# Substitutions in a minibinder against RNA polymerase subunit omega

The target is the bacterial DNA-directed RNA polymerase subunit omega.

Target sequence: MFRFDLISKAMEKEQNKFLLVHILSKRMHQLADGANSLGSKTHDSHFNNAVQEFLDGVLDFKDKESGESK

Starting binder: SEKKEAKKFLDTIIKFFEKLIRKAKDKEVKRLLEKVETIIETLIAEADDDSDLDKLLKALEEEAKKNDDEVSEIIKDAKEFLQFLQALKKS

Here is the predicted structure of the unmutated complex.
Amino acid sequence: MFRFDLISKAMEKEQNKFLLVHILSKRMHQLADGANSLGSKTHDSHFNNAVQEFLDGVLDFKDKESGESK
Amino acid sequence: SEKKEAKKFLDTIIKFFEKLIRKAKDKEVKRLLEKVETIIETLIAEADDDSDLDKLLKALEEEAKKNDDEVSEIIKDAKEFLQFLQALKKS
Repeated sequence: MFRFDLISKAMEKEQNKFLLVHILSKRMHQLADGANSLGSKTHDSHFNNAVQEFLDGVLDFKDKESGESK
Repeated sequence: SEKKEAKKFLDTIIKFFEKLIRKAKDKEVKRLLEKVETIIETLIAEADDDSDLDKLLKALEEEAKKNDDEVSEIIKDAKEFLQFLQALKKS
């Protein structure tokens, strides 16, 4: 089920729409491939789980340089 | 430059839908997912017809109700992502 309440919060947290699309698309792909959900709640779709993970701050979307080992 | 960045993000989205298409075994589900992919490619070309998107969302919703299994979950992911893109376009 589409959760506009979750998406509204995500859009407030990240106002760069291109970055937000990239983060959520990448995570949906990983979850669809069998990755474990890292969010505080488990939702009924991979998309909603990706949004939850983003809101929980467990997605690495800012650490792309020397801080990432692999 | 901004068009180049949008194209990169849409490529990620397209790869996601191609994976969903490979997982879908039902021909009607595949056909609906291929229409989703076409609309996303049209967004790259800056298509302006929201009525086709609304019709596709309705078809996906109806198809998801008919399937109570992994297929329904795949359809749900595609529908919710399209609704997300629609929300971004309006904002």

Every structure and binding outcome here comes from computation rather than experiment.

Mutant 1. From what the model says, T12S + E80S likely diminishes binding relative to the reference, the best design so far and here the starting binder. In helix 4 of the binder, E80 hydrogen-bonds to the target's S45 and the backbone of M1 and F2, while T12 in helix 1 only grazes target H22 and S25. Serine's shorter reach may cost the E80 bonds, but the mutant cannot be placed reliably on the target, so the cause is uncertain. Both substitutions are dropped.

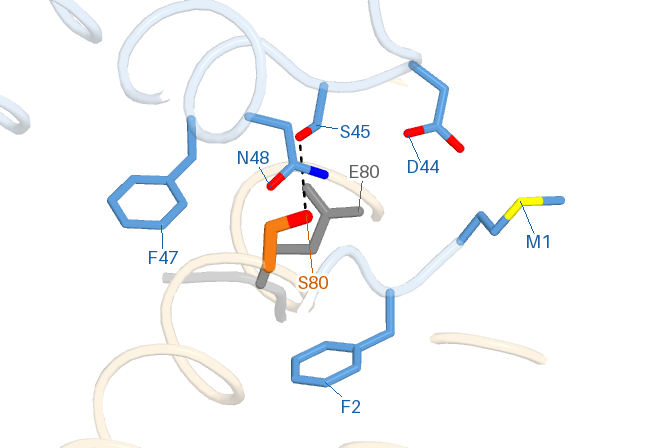
Binder E80S near target M1, F2, S45 and F47, with the old side chain gray, the new one orange and target residues blue. Dashes in these pictures mark polar contacts in a single prediction; some don't hold up in repeat predictions, and the text doesn't count them.

Mutant 2. The F9A + K76D + E80S + A87I change is predicted to help binding. The binder's I87 reaches target F2, F4 and M11, where alanine hardly met F4, plausibly burying more hydrophobic surface. The other substitutions shed contacts: A9 keeps only target V21 and H22, D76 lacks lysine's salt bridge to target D44, and S80 retains only target F47. The E80 hydrogen bonds are evidently dispensable in this combination. No single substitution can take the credit, and all four enter the reference.

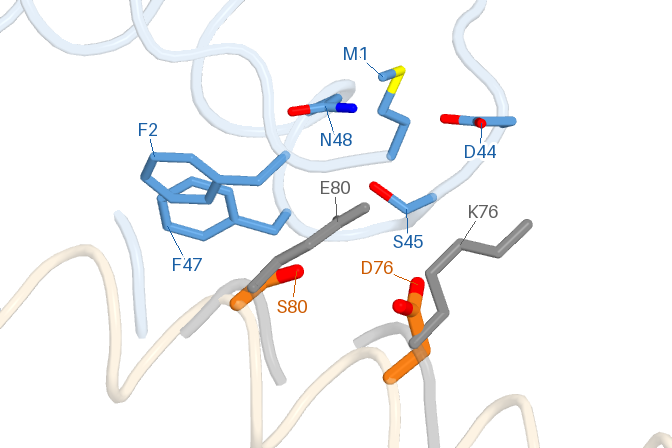
Binder E80S and K76D beside target M1, F2, D44, S45 and F47.

Mutant 3. Following F16Y + K23Y + E46L + D76L, the target is expected to be bound far worse than by the reference. Binder F16 rests against target M28 and H29, whereas K23, E46 and D76 have little or no contact. That makes tyrosine's added hydroxyl at position 16 a suspect, since it could crowd a close fit. With four substitutions and no dependable model of the complex, this remains a guess. The reference stands.

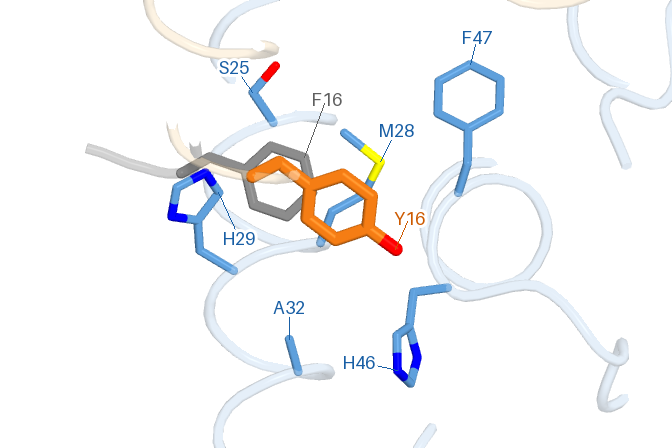
Binder F16Y with target S25, M28, H29 and A32.

Mutant 4. L88V leaves the binder's predicted hold on the target about as it was. Near the end of binder helix 4, leucine touches target M11 and K17, and the shorter, branched valine touches K17 and V21. One hydrophobic contact appears to stand in for another, and the reference keeps leucine.

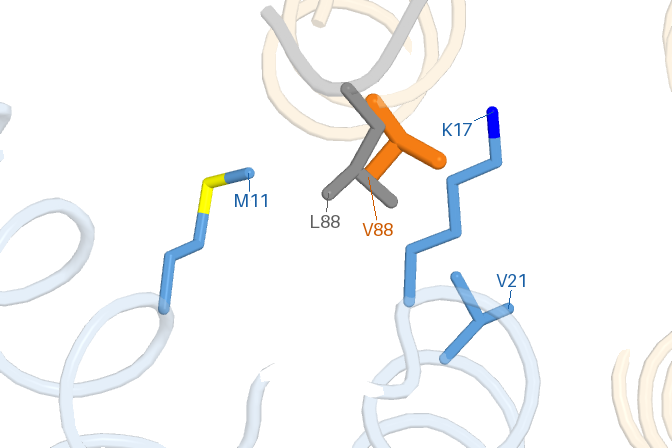
Binder L88V among target M11, K17 and V21.

Mutant 5. Our model suggests that K8R + T12S + K25G has little effect on recognition of the target. Binder R8 lies against target H22 just as lysine does. In the reference, binder T12 hydrogen-bonds to that histidine and touches target S25 and K26, while serine here only touches H22. Binder position 25 is in a loop with no lasting target contact either way. The lost contacts seem to cost little, but nothing is carried forward.

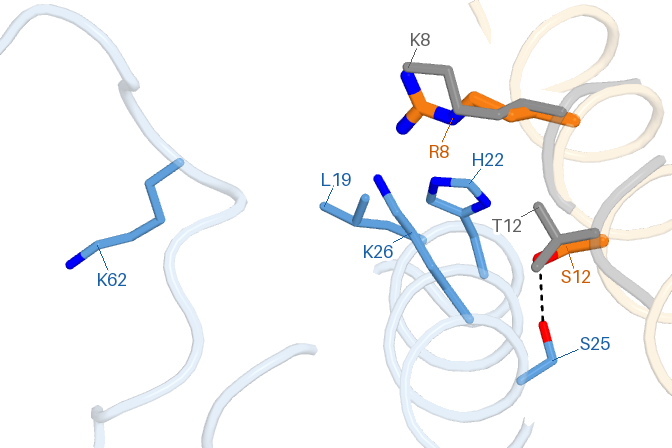
Binder T12S and K8R near target H22, S25 and K26.

Mutant 6. Once T12S is made alone, the modelled interaction with the target is roughly preserved. This time the binder's serine keeps the hydrogen bond to target H22, though it again loses S25 and K26. Threonine's methyl group therefore seems to add little, which hints that mutant 1 suffers from E80S or from the pairing in that earlier setting. T12 stays.

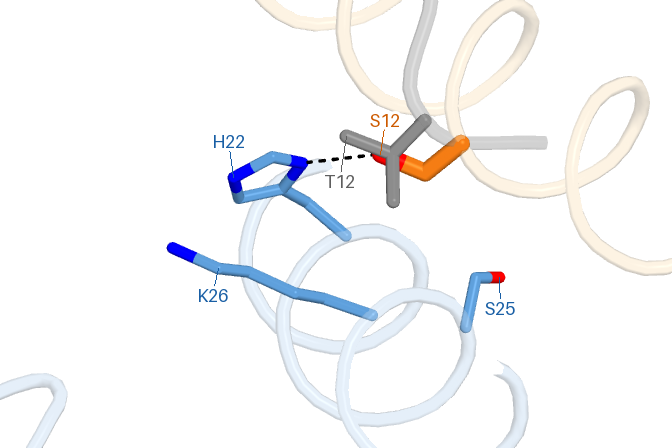
Binder T12S facing target H22, S25 and K26.

Mutant 7. According to the model, A9S + F81L likely diminishes binding. Binder A9 sits against target V21 and H22, and binder F81 against target S25 and M28. Serine brings a polar hydroxyl next to a valine, while leucine removes an aromatic ring. Either could disturb the fit, and the mutant's position on the target is too uncertain to tell them apart. The reference is unchanged.

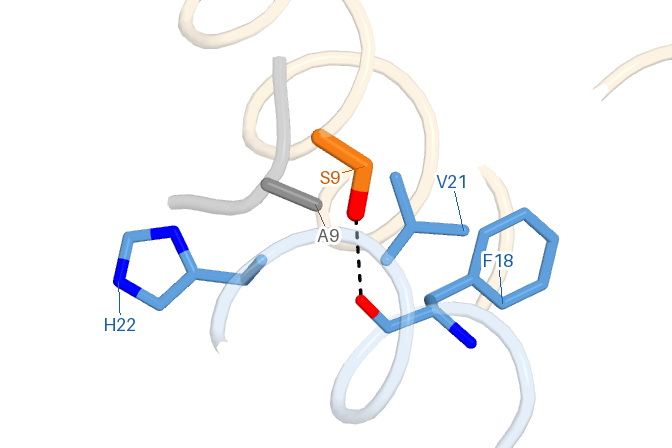
Binder A9S next to target F18, V21 and H22.

Mutant 8. The K19A + E73T + D76E change is computed to be about neutral for binding. Binder K19 lies along target H29, A32 and D33 and forms a salt bridge with D33, but alanine reaches only H29. The binder also loses the hydrogen bond from E73 to target H46, and its E76 just brushes target M1. A new hydrogen bond from binder D77 to the backbone of target F47 may compensate, or the lost polar contacts may be worth little. None of the three is kept.

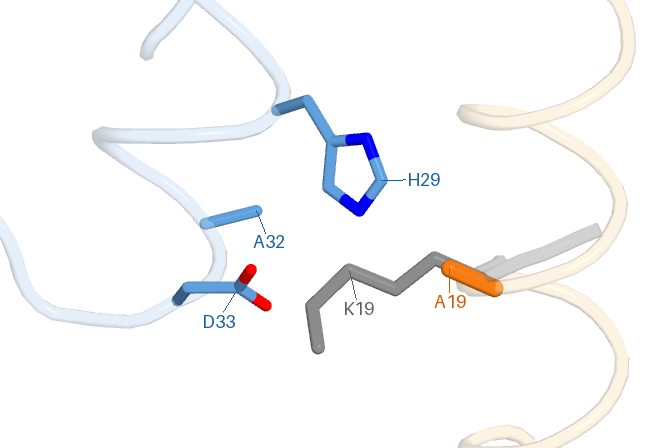
Binder K19A alongside target H29, A32 and D33.

Mutant 9. Following K8F + E46S, the target is predicted to be bound about as well as by the reference. The binder's F8 meets target H22, as lysine does, and its loop position 46 stays out of the interface. An aromatic ring can stack with histidine, but here it finds no additional partner and brings no evident benefit. The reference remains.

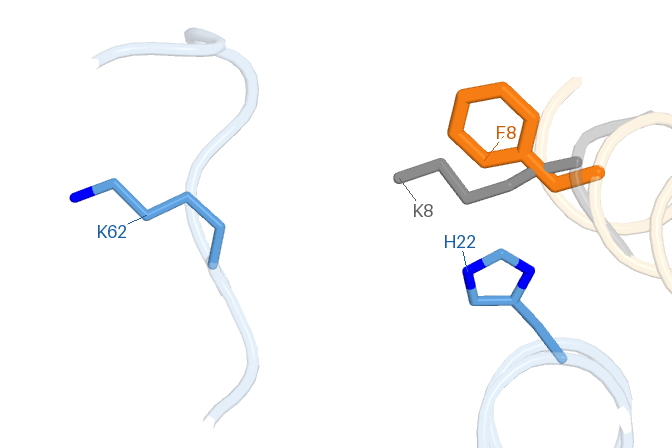
Binder K8F near target H22 and K62.

Mutant 10. F81Y + F84I leaves the computed hold on the target far looser. In the reference, binder F84 nestles among target I7, L20, V21, L24 and F47, a hydrophobic pocket that the smaller isoleucine probably cannot fill. Tyrosine at binder position 81 also adds a hydroxyl near target S25 and M28. No trustworthy arrangement of the complex emerges, so the blame cannot be divided, and both are discarded.

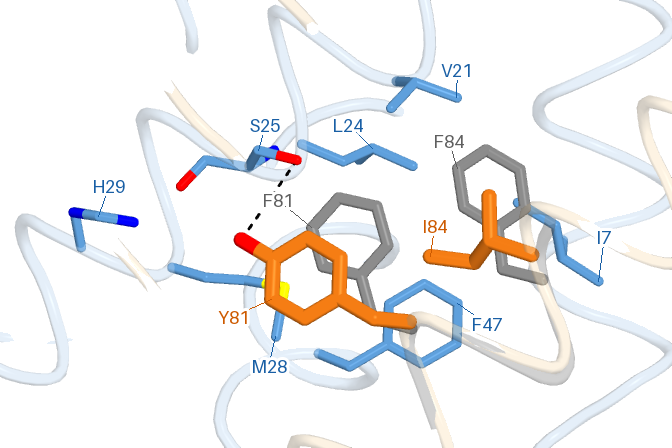
Binder F84I and F81Y with target I7, V21, L24, S25, M28 and F47.

Mutant 11. Our model suggests that K19L enhances recognition of the target. The binder's leucine covers the same target residues as lysine, H29, A32 and D33, without the salt bridge. Binder S91 also gains a backbone hydrogen bond to target K17. Exposed salt bridges often yield little because both charges must shed water, so nonpolar coverage may be worth more here. That would fit mutant 8, where alanine loses the charge but covers less. L19 joins the reference.

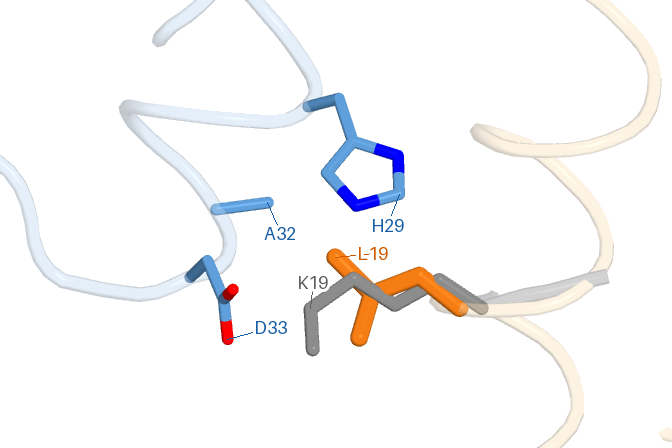
Binder K19L against target H29, A32 and D33.

Mutant 12. Once E5D + L88V is made, the predicted interaction is strengthened. Early in binder helix 1, D5 keeps glutamate's contact with target F18 and adds a hydrogen bond to target N16. Binder V88 again trades target M11 for V21, and it lacks the backbone hydrogen bond that L88 now makes to target K17. Since L88V alone is neutral in mutant 4, the shorter acid is the likelier source of the gain, although the reference has since changed. Both are carried forward.

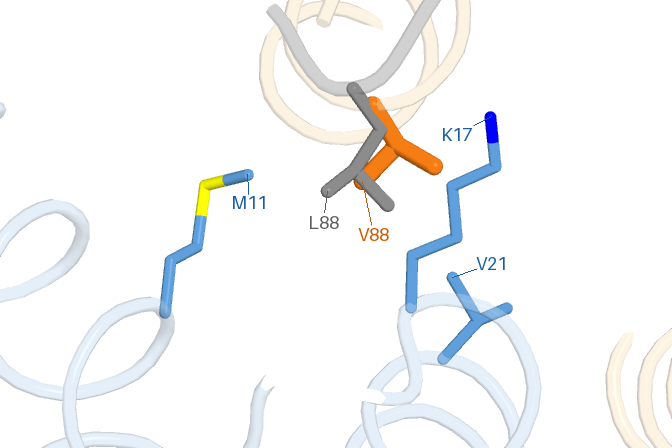
Binder L88V beside target M11, K17 and V21.

Mutant 13. From what the model says, F16V + Q83T likely diminishes binding by a wide margin. Binder V16 still touches target M28 and H29 and adds S25, while binder T83 adds target F4 to F2. Elsewhere, binder A9 loses target F18 and H22. The contacts alone do not explain so large a drop, but valine offers much less surface than phenylalanine and is less suited to a helix. The pair is rejected.

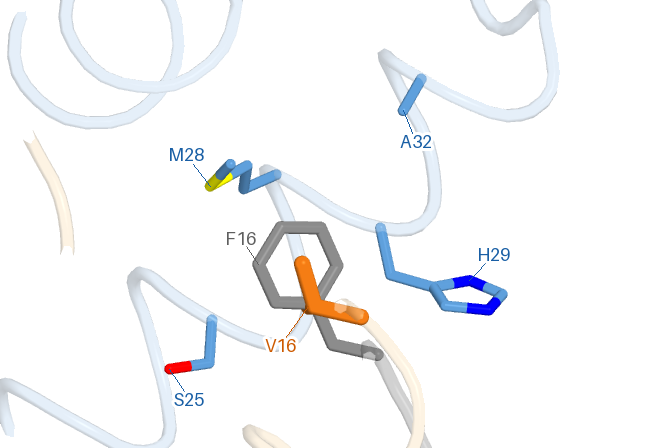
Binder F16V near target S25, M28, H29 and A32.

Mutant 14. The F81L + Q83T change helps binding in the model. Binder F81 by now touches target L24, S25, M28 and F47, of which leucine keeps only S25, while binder T83 stays against target F2. Binder F84 gains target M11, and binder K8 gains target D63, so the smaller side chains may let the helices settle differently. Both substitutions enter the reference. Their success together shifts suspicion toward A9S in mutant 7 and F16V in mutant 13, without proving either responsible.

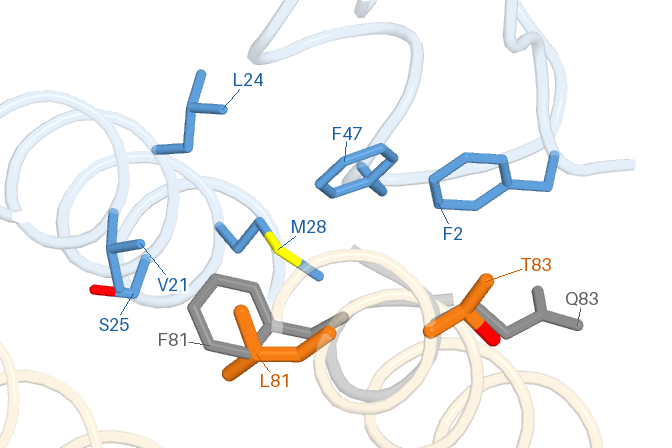
Binder F81L and Q83T with target F2, L24, S25, M28 and F47.

Mutant 15. Following K8R + F17Y, the target is expected to be bound much as by the reference. At binder position 8, lysine and arginine each touch target H22 and form a salt bridge with target D63. Binder position 17 has no persistent target contact with either ring. Equivalent chemistry probably explains the tie, and neither substitution is adopted.

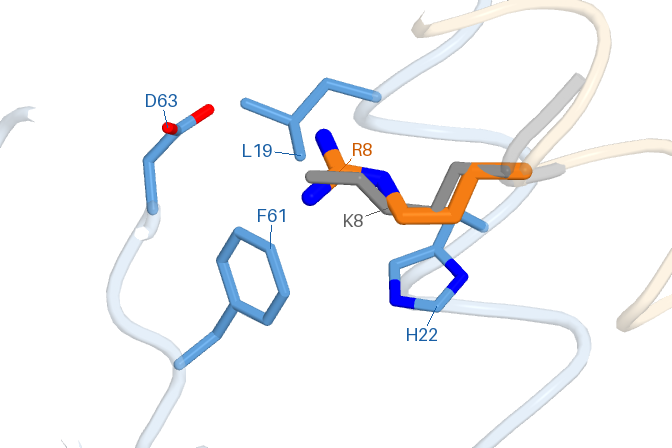
Binder K8R near target H22 and D63.

Mutant 16. K8R + I13A + E46G leaves the predicted hold on the target tighter. Binder R8 keeps the salt bridge to target D63, and G46 remains outside the interface. Binder A13 gives up isoleucine's contact with target V21 and only skims S25, while binder V88 gains target F18, V21 and a backbone hydrogen bond to K17. Because K8R accompanies neutral results in mutants 5 and 15, the room freed by I13A is a plausible cause, though a loop effect from glycine is also possible. All three join the reference.

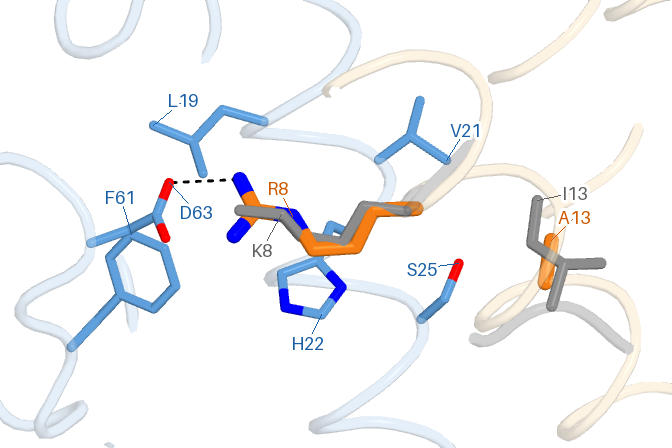
Binder K8R and I13A with target V21, H22, S25 and D63.

Mutant 17. Our model suggests that L19Y + D77A hinders recognition of the target. Binder Y19 keeps leucine's contacts and adds a hydrogen bond to the backbone of target A32. Binder D77 lies against target M28 and H46 and hydrogen-bonds to H46, whereas alanine scarcely reaches M28. Losing this anchor may outweigh the new bond, although tyrosine's bulk could also contribute. Neither is kept.

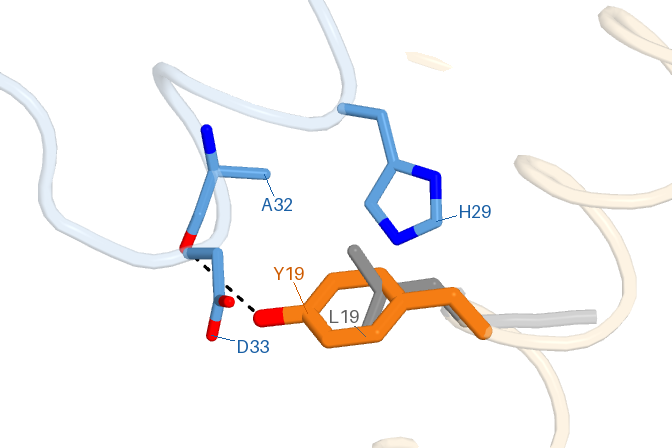
Binder L19Y beside target H29, A32 and D33.

The best design overall is mutant 16, which has a confidently modelled interface and is predicted to bind far better than the starting binder. It carries E5D + K8R + F9A + I13A + K19L + E46G + K76D + E80S + F81L + Q83T + A87I + L88V.

Final binder: SEKKDAKRALDTAIKFFELLIRKAKDKEVKRLLEKVETIIETLIAGADDDSDLDKLLKALEEEAKKNDDEVSEIIDDAKSLLTFLQIVKKS

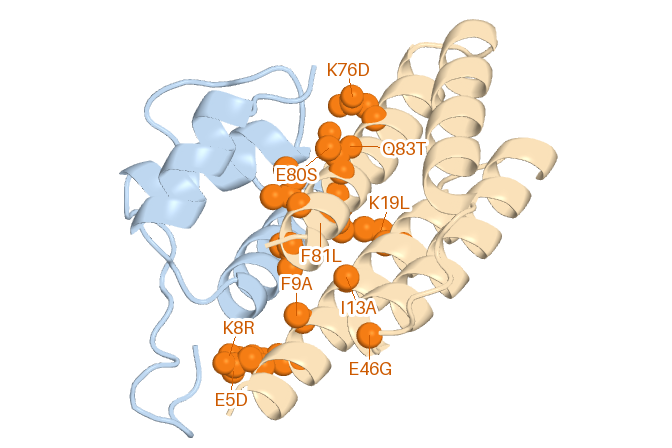
The final complex, with the target pale blue, the binder pale orange and side chains that differ from the start as orange spheres.

For this target, the predictions favor a largely hydrophobic face on binder helices 1 and 4. In helix 4, they favor F84 in the pocket around target I7, L20, V21, L24 and F47, flanked by branched nonpolar residues: I87 against target F2, F4 and M11, and V88 against target K17, F18 and V21. In helix 1, they favor F16 on target M28 and H29, and L19 over target H29 and A32, the only substitution predicted to help when tried alone.

Around that face, the favored designs pair binder D5 with target N16, a lysine or arginine at binder position 8 with target D63, a small hydroxyl side chain at binder position 12 with target H22, and binder D77 with target H46. They also accommodate smaller residues at binder positions 9, 13, 80, 81 and 83, though each arrives in combination.

The predictions argue against replacing binder F16 or F84, removing D77, or adding a hydroxyl at position 9 or 81, with the caveat that these too are tried only alongside other substitutions. They give little reason to protect the salt bridges to target D33 and D44, or to assume that more contacts mean a higher predicted affinity.